The target is shikimate kinase from an unclassified Elusimicrobiota organism, possibly a single domain of the protein.

Target sequence: MNIVLTGFMGTGKSSVGKKLADLLGWQYFDTDEMIEHDTRTTIADIFDKRGEPFFRNEETRAARSISKKNNCVIATGGGIVLKKENMEIFEKTSLIVNLSASPEVIFERTKNDTTRPLLNKPDPMQEIIKLLEARKPYYVRCNISINTDNLSVDEVVEKIAEYARNQLNKNSR

Starting minibinder sequence: MDIREFLKERGLELLAEREKEDGTVFYVVYSEAAEKLFLVRKTPDGKSRVKLLIGEDISLELAKRIAENVDWKEVEKM

Predicted complex (target, then binder):
């Protein structure tokens, strides 16, 4: 069984994913890093030299690679979750966990991040709200959604681990 | 090849552009497939380079707002 994490920026996919993998004794992967490793290049170079059709195939190839793994925590990057085929592959072999947060919490967690300069522009809250509404149809496709507003990283990890342990007990029967 | 054809073949949407005095053109472009914003620099001799502009995955709507407020002085240093 694998665990696939989905969610918007500021929901802690990387921090939660790494700690969850450590807790379970599992490996941690990021899908963008898998694509770059498997192609031996950067995503920017993929778009410079090959373009979108090749990248979408590599996303699906990464999803298929994950379906052959066991005991992994995977953070999703790019648009891998936007393509129905990729989500169908994940659903067959993985628990899909969505991490969510309110617009207010996303703003507070990201407002000082120098890699997100737009969030320092006028009316950043309205920008976050629009982003969350656009993504909502994709994030509801999960086994469980965890609102992180009032939870520490460790509390989120513990909730996911408890859920995953309960699913493993069902499969052991 | 026309820049719009170049970008369309790669699945890149043009959001903003700026030409420098020396004929170098910078294009801010978005990939829905990667959920990433890139910078394309094209020199007058026709050479191009694609670089990642924002390290995080972003939606088209956020990408459009970033493109409306590009700090071209910082972009030109990339």
């Amino acid at each position: 069984m694998n665990i696939v994490l989905t969610g918007f920026m500021g929901t802690g996919k990387s921090s939660v994913g790494k700690k969850l993998a450590d807790l379970l004794g599992w490996q941690y992967f990021d899908t963008d890093e898998m694509i770059e490793h498997d192609t031996r290049t950067t995503i920017a170079d993929i778009f410079d030299k090959r373009g979108e059709p090749f990248f979408r195939n590599e996303e699906t190839r990464a999803a298929r690679s994950i379906s052959k793994k066991n005991n992994c925590v995977i953070a999703t990057g790019g648009g891998i979750v936007l393509k129905k085929e990729n989500m169908e592959i994940f659903e067959k072999t993985s628990l899909i966990v969505n991490l969510s947060a309110s617009p207010e919490v996303i703003f507070e967690r990201t407002k000082n991040d120098t890699t997100r300069p737009l969030l320092n522009k006028p009316d950043p809250m309205q920008e976050i709200i629009k982003l969350l509404e656009a993504r909502k149809p994709y994030y509801v496709r999960c086994n469980i959604s965890i609102n992180t507003d009032n939870l520490s990283v460790d509390e989120v990890v513990e909730k996911i681990a408890e859920y995953a342990r309960n699913q493993l007990n069902k499969n052991s029967r | 090849m026309d820049i719009r054809e170049f970008l369309k073949e790669r699945g890149l949407e043009l959001l903003a552009e700026r030409e420098k005095e020396d004929g170098t053109v910078f294009y801010v472009v978005y990939s829905e497939a990667a959920e990433k914003l890139f910078l394309v620099r094209k020199t007058p001799d026709g050479k191009s380079r694609v670089k990642l502009l924002i390290g995080e995955d972003i939606s088209l709507e956020l990408a459009k707002r970033i493109a409306e407020n590009v700090d071209w002085k910082e972009v030109e240093k990339m």

All structures and binding outcomes here are computed predictions, with no affinity measurements behind them.

The first trial changed the binder's leucine 12 to isoleucine, and the variant came out behind the starting design in the prediction. Leu12, in a loop, had rested against the target's Phe47, whereas the variant could not be placed reliably. Isoleucine is equally hydrophobic but branches closer to the backbone, so shape probably mattered.

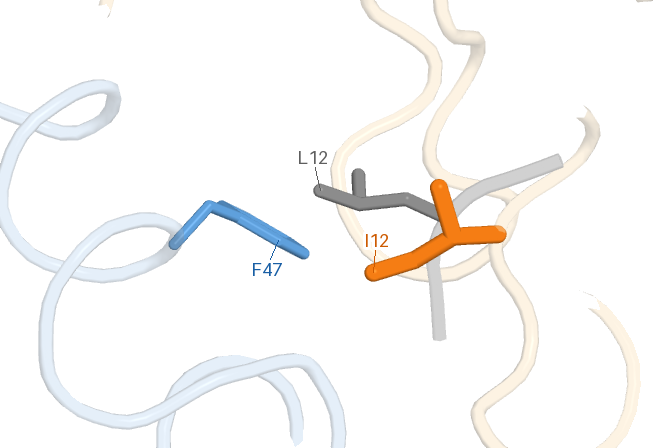
Leucine 12 to isoleucine near target Phe47, overlaid on the earlier pose, with the old side chain gray, the new one orange and target residues blue. Throughout, dashed lines are the polar contacts of just the one model drawn; only those that persist from model to model count as bonds in the text.

Trial 2 combined arginine 10 to methionine, alanine 33 to serine and leucine 62 to histidine. It scored far below the starting design, with no dependable binding arrangement. Arg10, in the first helix, had lain against the target's Phe47, Asp48 and Gly51 and hydrogen-bonded to the Asp48 backbone. Loop residue Ala33 had fitted against the target's Glu52, Phe55 and Arg56, while Leu62, in the second helix, had met its Leu131. Losing arginine's hydrogen-bonding group or adding polarity at the other sites could each have hurt.

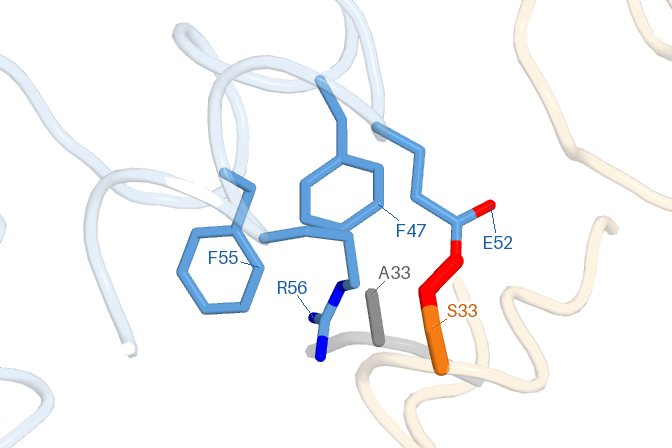
Alanine 33 to serine, with target Phe47, Glu52, Phe55 and Arg56.

In trial 3, phenylalanine 38 to serine, valine 50 to glutamate and lysine 51 to leucine gave a design expected to be a much weaker binder. Its position on the target was uncertain. Phe38, on the third strand, had covered the target's Ile43, Ala44 and Phe47. On the fourth strand, Val50 had contacted the target's Asp48, and Lys51 had grazed its Ala44. Stripping away a ring and putting an acid beside Asp48 are both plausible costs, though neither was isolated.

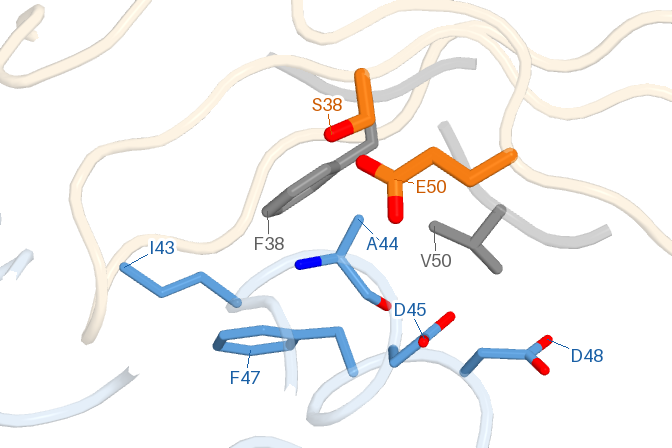
Phenylalanine 38 to serine and valine 50 to glutamate, overlaid on the earlier pose, with target Ile43, Ala44, Asp45, Phe47 and Asp48.

Trial 4 changed serine 48 to lysine, on the fourth strand, and came out ahead in the prediction. Like serine, lysine only brushed the target's Asp48. However, the neighboring binder residue Arg49 gained a salt bridge to that aspartate, while the binder's Glu56 lost one to the target's Arg116. Extra positive charge near an acidic patch may have helped indirectly. This became the best design so far.

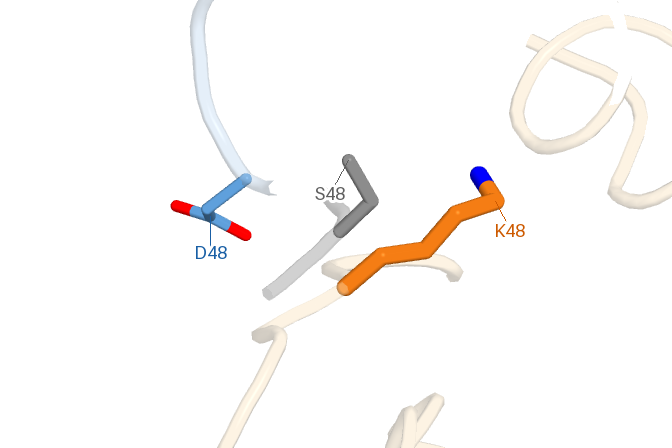
Serine 48 to lysine, with target Asp48.

With phenylalanine 38 to leucine, trial 5 scored below the best design so far. Leucine kept the contact with the target's Phe47 but lost Ile43 and Ala44. The binder's Val50 picked up Ala44 while losing a backbone hydrogen bond to the target's Asp48. The smaller side chain apparently covered too little of this hydrophobic patch.

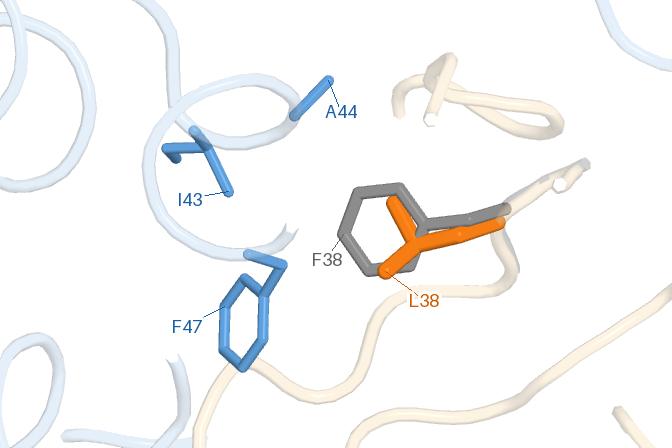
Phenylalanine 38 to leucine, with target Ile43, Ala44 and Phe47.

Trial 6, aspartate 57 to glutamate, was expected to be a weaker binder. Both versions of this loop residue hydrogen-bonded to the backbone of the target's Gly78 and lay near its like-charged Asp32, and glutamate also touched Gly77. Elsewhere, the binder's Glu61 came close to the target's Glu127. That repulsion may have contributed, but the local contacts did not explain the decline.

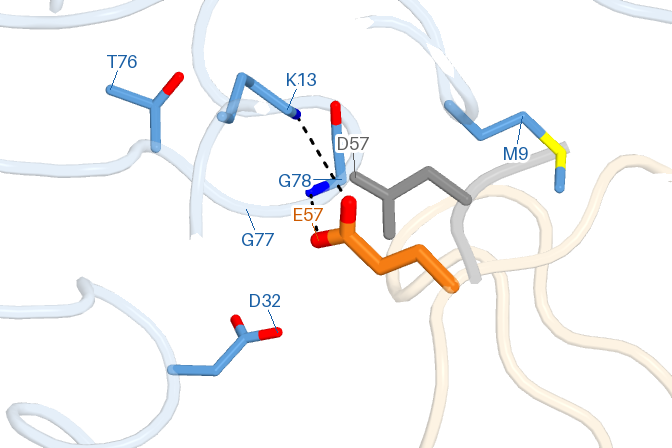
Aspartate 57 to glutamate, with target Met9, Lys13, Asp32 and Thr76 through Gly78.

Alanine 34 to glycine put trial 7 far behind in the prediction, without a trustworthy pose. Ala34, in a loop, had nestled against the target's Phe47 and Phe55. Glycine removes the methyl group and frees the backbone, which probably spoiled a close fit against those rings.

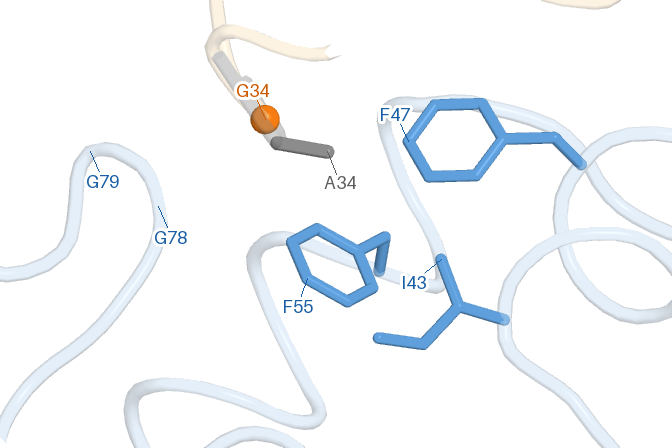
Alanine 34 to glycine, with target Ile43, Phe47, Phe55, Gly78 and Gly79.

Trial 8 tested phenylalanine 38 to valine and scored far below the best design so far. No reliable complex emerged. Valine is shorter still than leucine and presumably could not span the target's Ile43, Ala44 and Phe47 as the ring had.

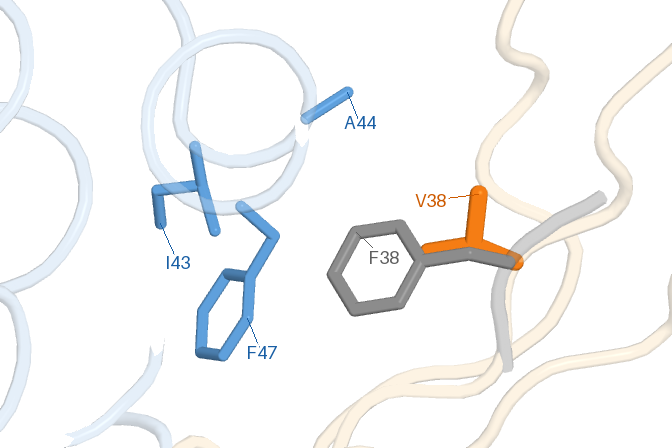
Phenylalanine 38 to valine, overlaid on the earlier pose, with target Ile43, Ala44 and Phe47.

Trial 9 brought together phenylalanine 38 to isoleucine, arginine 49 to histidine and isoleucine 54 to glutamine. A much weaker binder was expected, and its placement was unresolved. Besides removing the ring at position 38, the mutations replaced Arg49, which had formed salt bridges with the target's Asp45 and Asp48. They also put a polar group where Ile54, on the fourth strand, had met the target's Thr114, Thr115 and Leu118. The blame could not be divided among them.

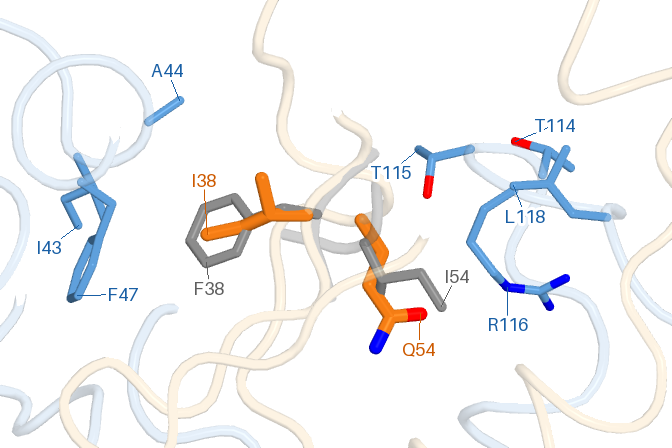
Phenylalanine 38 to isoleucine and isoleucine 54 to glutamine, with target Ile43, Ala44, Phe47, Thr114 through Arg116, and Leu118.

Arginine 49 to phenylalanine, in trial 10, came out behind in the prediction and left the pose uncertain. An uncharged ring cannot form salt bridges with the target's Asp45 and Asp48. Those attractions seem to have outweighed arginine's unfavorable closeness to the target's Lys49.

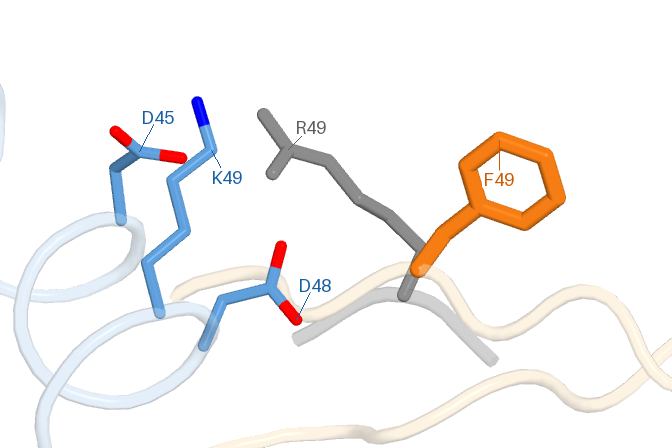
Arginine 49 to phenylalanine, with target Asp45, Asp48 and Lys49.

Trial 11 made the mutations valine 25 to threonine, glutamate 74 to tyrosine and methionine 78 to glutamine, and scored above the best design so far. In the third helix, Glu74 had scarcely reached the target's Pro117, whereas tyrosine lay against both Pro117 and Leu118. Positions 25, on the second strand, and 78, at the chain's end, had no persistent target contact before or after. Aromatic rings suit proline and leucine surfaces, making tyrosine a plausible contributor, although it was not tested alone. All three mutations were carried forward.

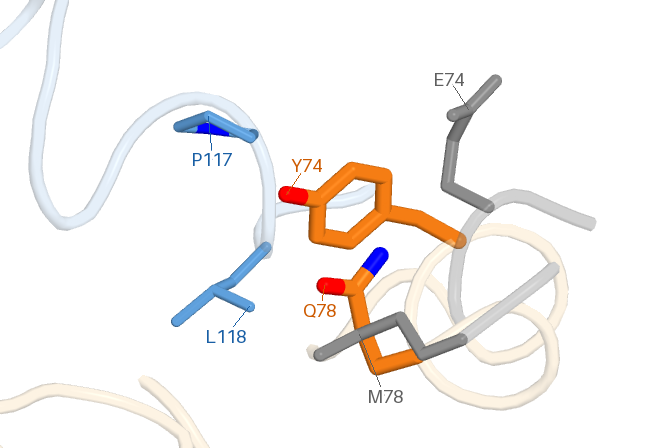
Glutamate 74 to tyrosine and methionine 78 to glutamine, with target Pro117 and Leu118.

In trial 12, alanine 34 to leucine was expected to give a far weaker binder. The variant had no well-defined position, probably because leucine overfilled the space beside the target's Phe47 and Phe55. Together with the glycine result, this suggested a site sized for a methyl group.

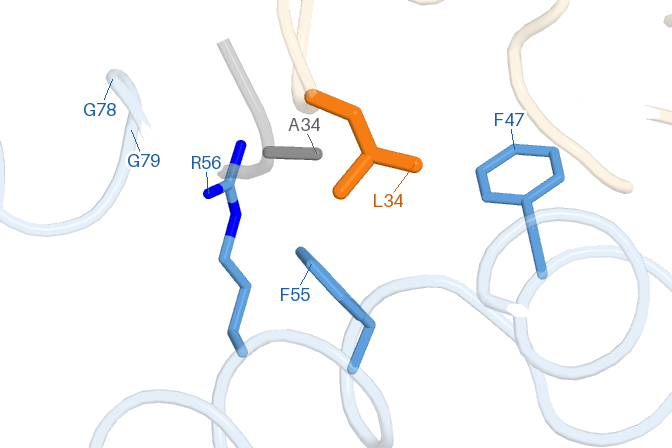
Alanine 34 to leucine, with target Phe47, Phe55, Arg56, Gly78 and Gly79.

Trial 13 changed phenylalanine 6 to methionine and fell far behind in the prediction, with no convincing pose. Phe6, in the first helix, had only skimmed the target's Asp48, so its contacts did not explain the loss. It may have supported the binder's own fold.

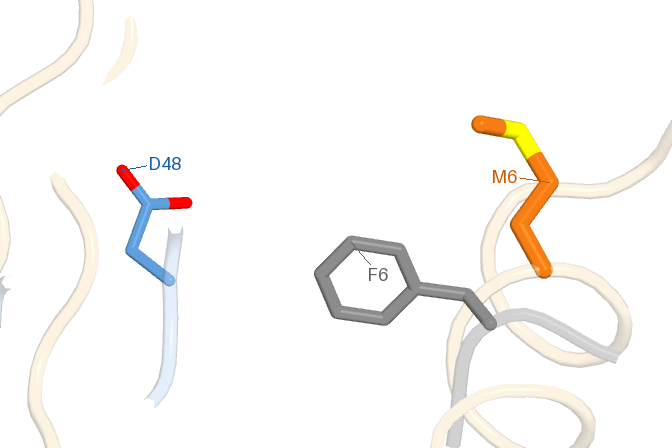
Phenylalanine 6 to methionine, with target Asp48.

Leucine 12 to alanine, isoleucine 54 to leucine and leucine 62 to alanine made up trial 14, which scored far below the best design so far. Leu12 had contacted the target's Phe47, Ile54 its Leu118, and Leu62, only lightly, its Met9, Ile128 and Leu132. The variant could not be positioned with confidence. Trimming or reshaping these side chains may have weakened several hydrophobic contacts at once.

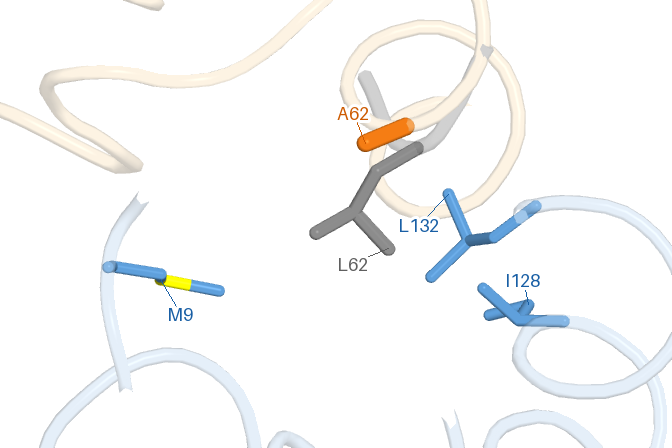
Leucine 62 to alanine, overlaid on the earlier pose, with target Met9, Ile128 and Leu132.

Trial 15, lysine 47 to glutamate, was expected to be a stronger binder. Neither residue at this fourth-strand position made lasting contact with the target. Elsewhere, the binder's Glu32 gained a salt bridge with the target's Arg56, and its Val70 gained a backbone hydrogen bond to the target's Asn120. Any link to the charge reversal was presumably indirect. This became the best design so far.

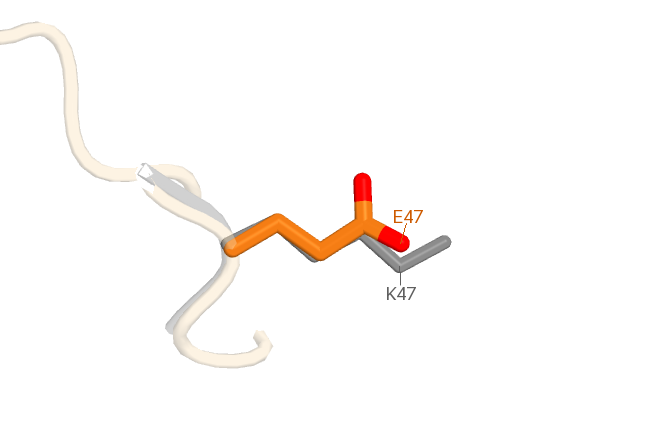
Lysine 47 to glutamate, with no target residue near enough to draw.

Aspartate 57 to leucine left trial 16 far behind in the prediction. In the best design so far, Asp57 formed a salt bridge with the target's Lys13, hydrogen-bonded to the backbones of Met9 and Gly78, and touched Gly77. Leucine held none of these contacts, and the binder's Ile58 also lost the target's Met9. Since glutamate had fallen short too, this polar site seemed to favor both aspartate's charge and its length.

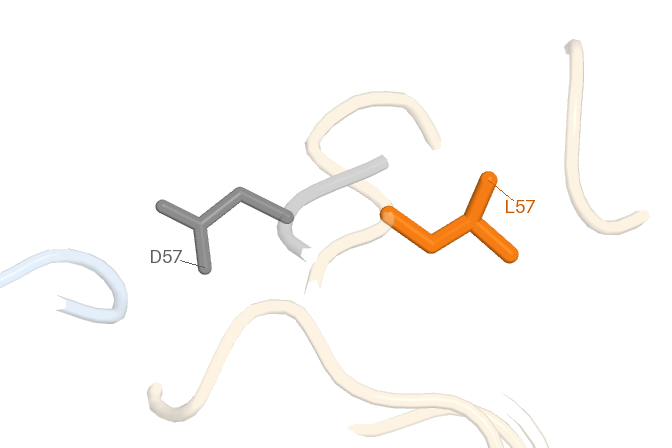
Aspartate 57 to leucine, with the old binder overlaid on the new pose and no target residue near enough to draw.

Trial 17 combined valine 29 to alanine, isoleucine 58 to leucine and tyrosine 74 to glutamate, and scored below the best design so far. Position 29, on the second strand, stayed out of steady contact, and loop position 58 still met the target's Met9. Glu74 lost tyrosine's contacts with the target's Pro117 and Leu118, and the binder's Asp57 lost its backbone hydrogen bond to Met9. The result was consistent with a useful Tyr74 but again did not isolate it.

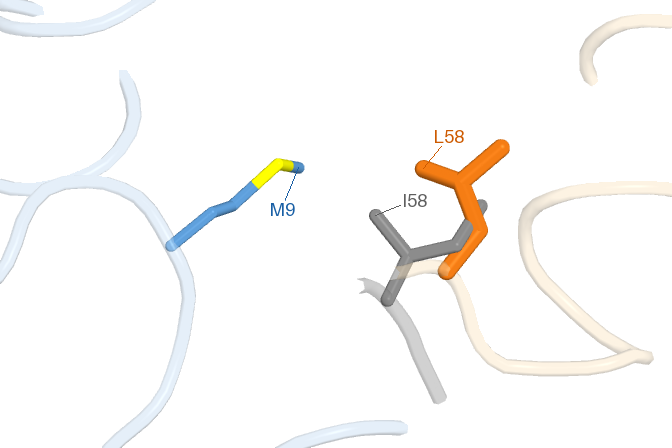
Isoleucine 58 to leucine, with target Met9.

With leucine 62 to glutamine, trial 18 came out behind in the prediction. Leucine's light contacts with the target's Met9, Ile128 and Leu132 disappeared, as did the salt bridge from the binder's Glu32 to the target's Arg56. A polar amide probably suited this hydrophobic surface poorly.

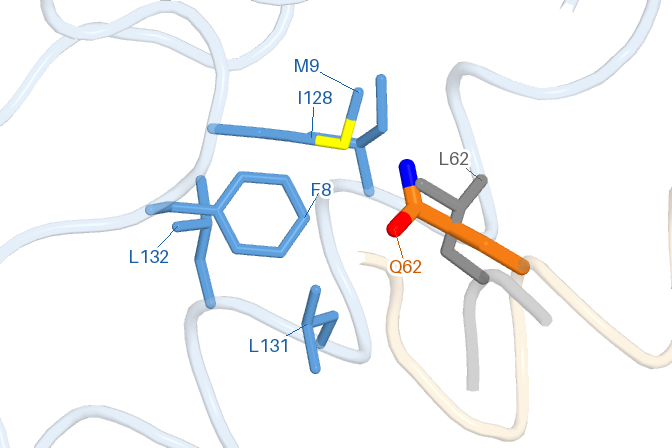
Leucine 62 to glutamine, with target Phe8, Met9, Ile128, Leu131 and Leu132.

The overall best design came from trial 15 and scored far above the start, with a confidently predicted interface. It carried valine 25 to threonine, lysine 47 to glutamate, serine 48 to lysine, glutamate 74 to tyrosine and methionine 78 to glutamine.

Final sequence: MDIREFLKERGLELLAEREKEDGTTFYVVYSEAAEKLFLVRKTPDGEKRVKLLIGEDISLELAKRIAENVDWKYVEKQ

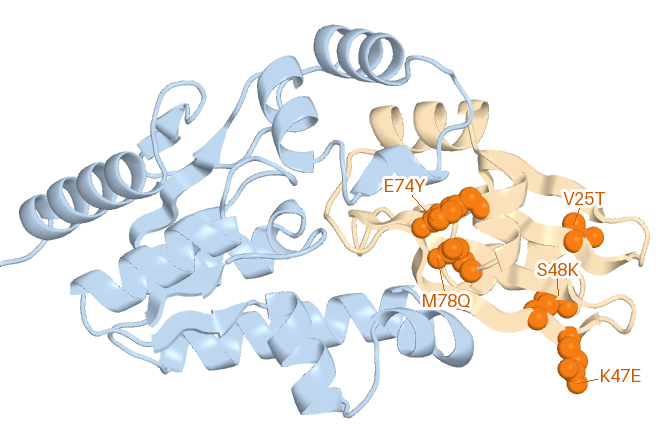
The final complex, with the target pale blue, the binder pale orange and side chains that differ from the start as orange spheres.

The predictions favor a closely fitted hydrophobic surface around the target's Phe47, with a phenylalanine ring at binder position 38, leucine at 12 and alanine at 34. They favor a short acid at 57, facing the target's Lys13 and Gly78, and positive side chains at 48 and 49, near its Asp48. Leucine is preferred at 62, and the evidence from combined mutations suggests keeping Arg10, Ala33 and Ile54, with Tyr74 against the target's Pro117 and Leu118. Changes to avoid, by these predictions, include smaller side chains at 38, shrinking or enlarging Ala34, lengthening or neutralizing Asp57, and replacing Phe6 with methionine merely because it lies at the edge of the interface.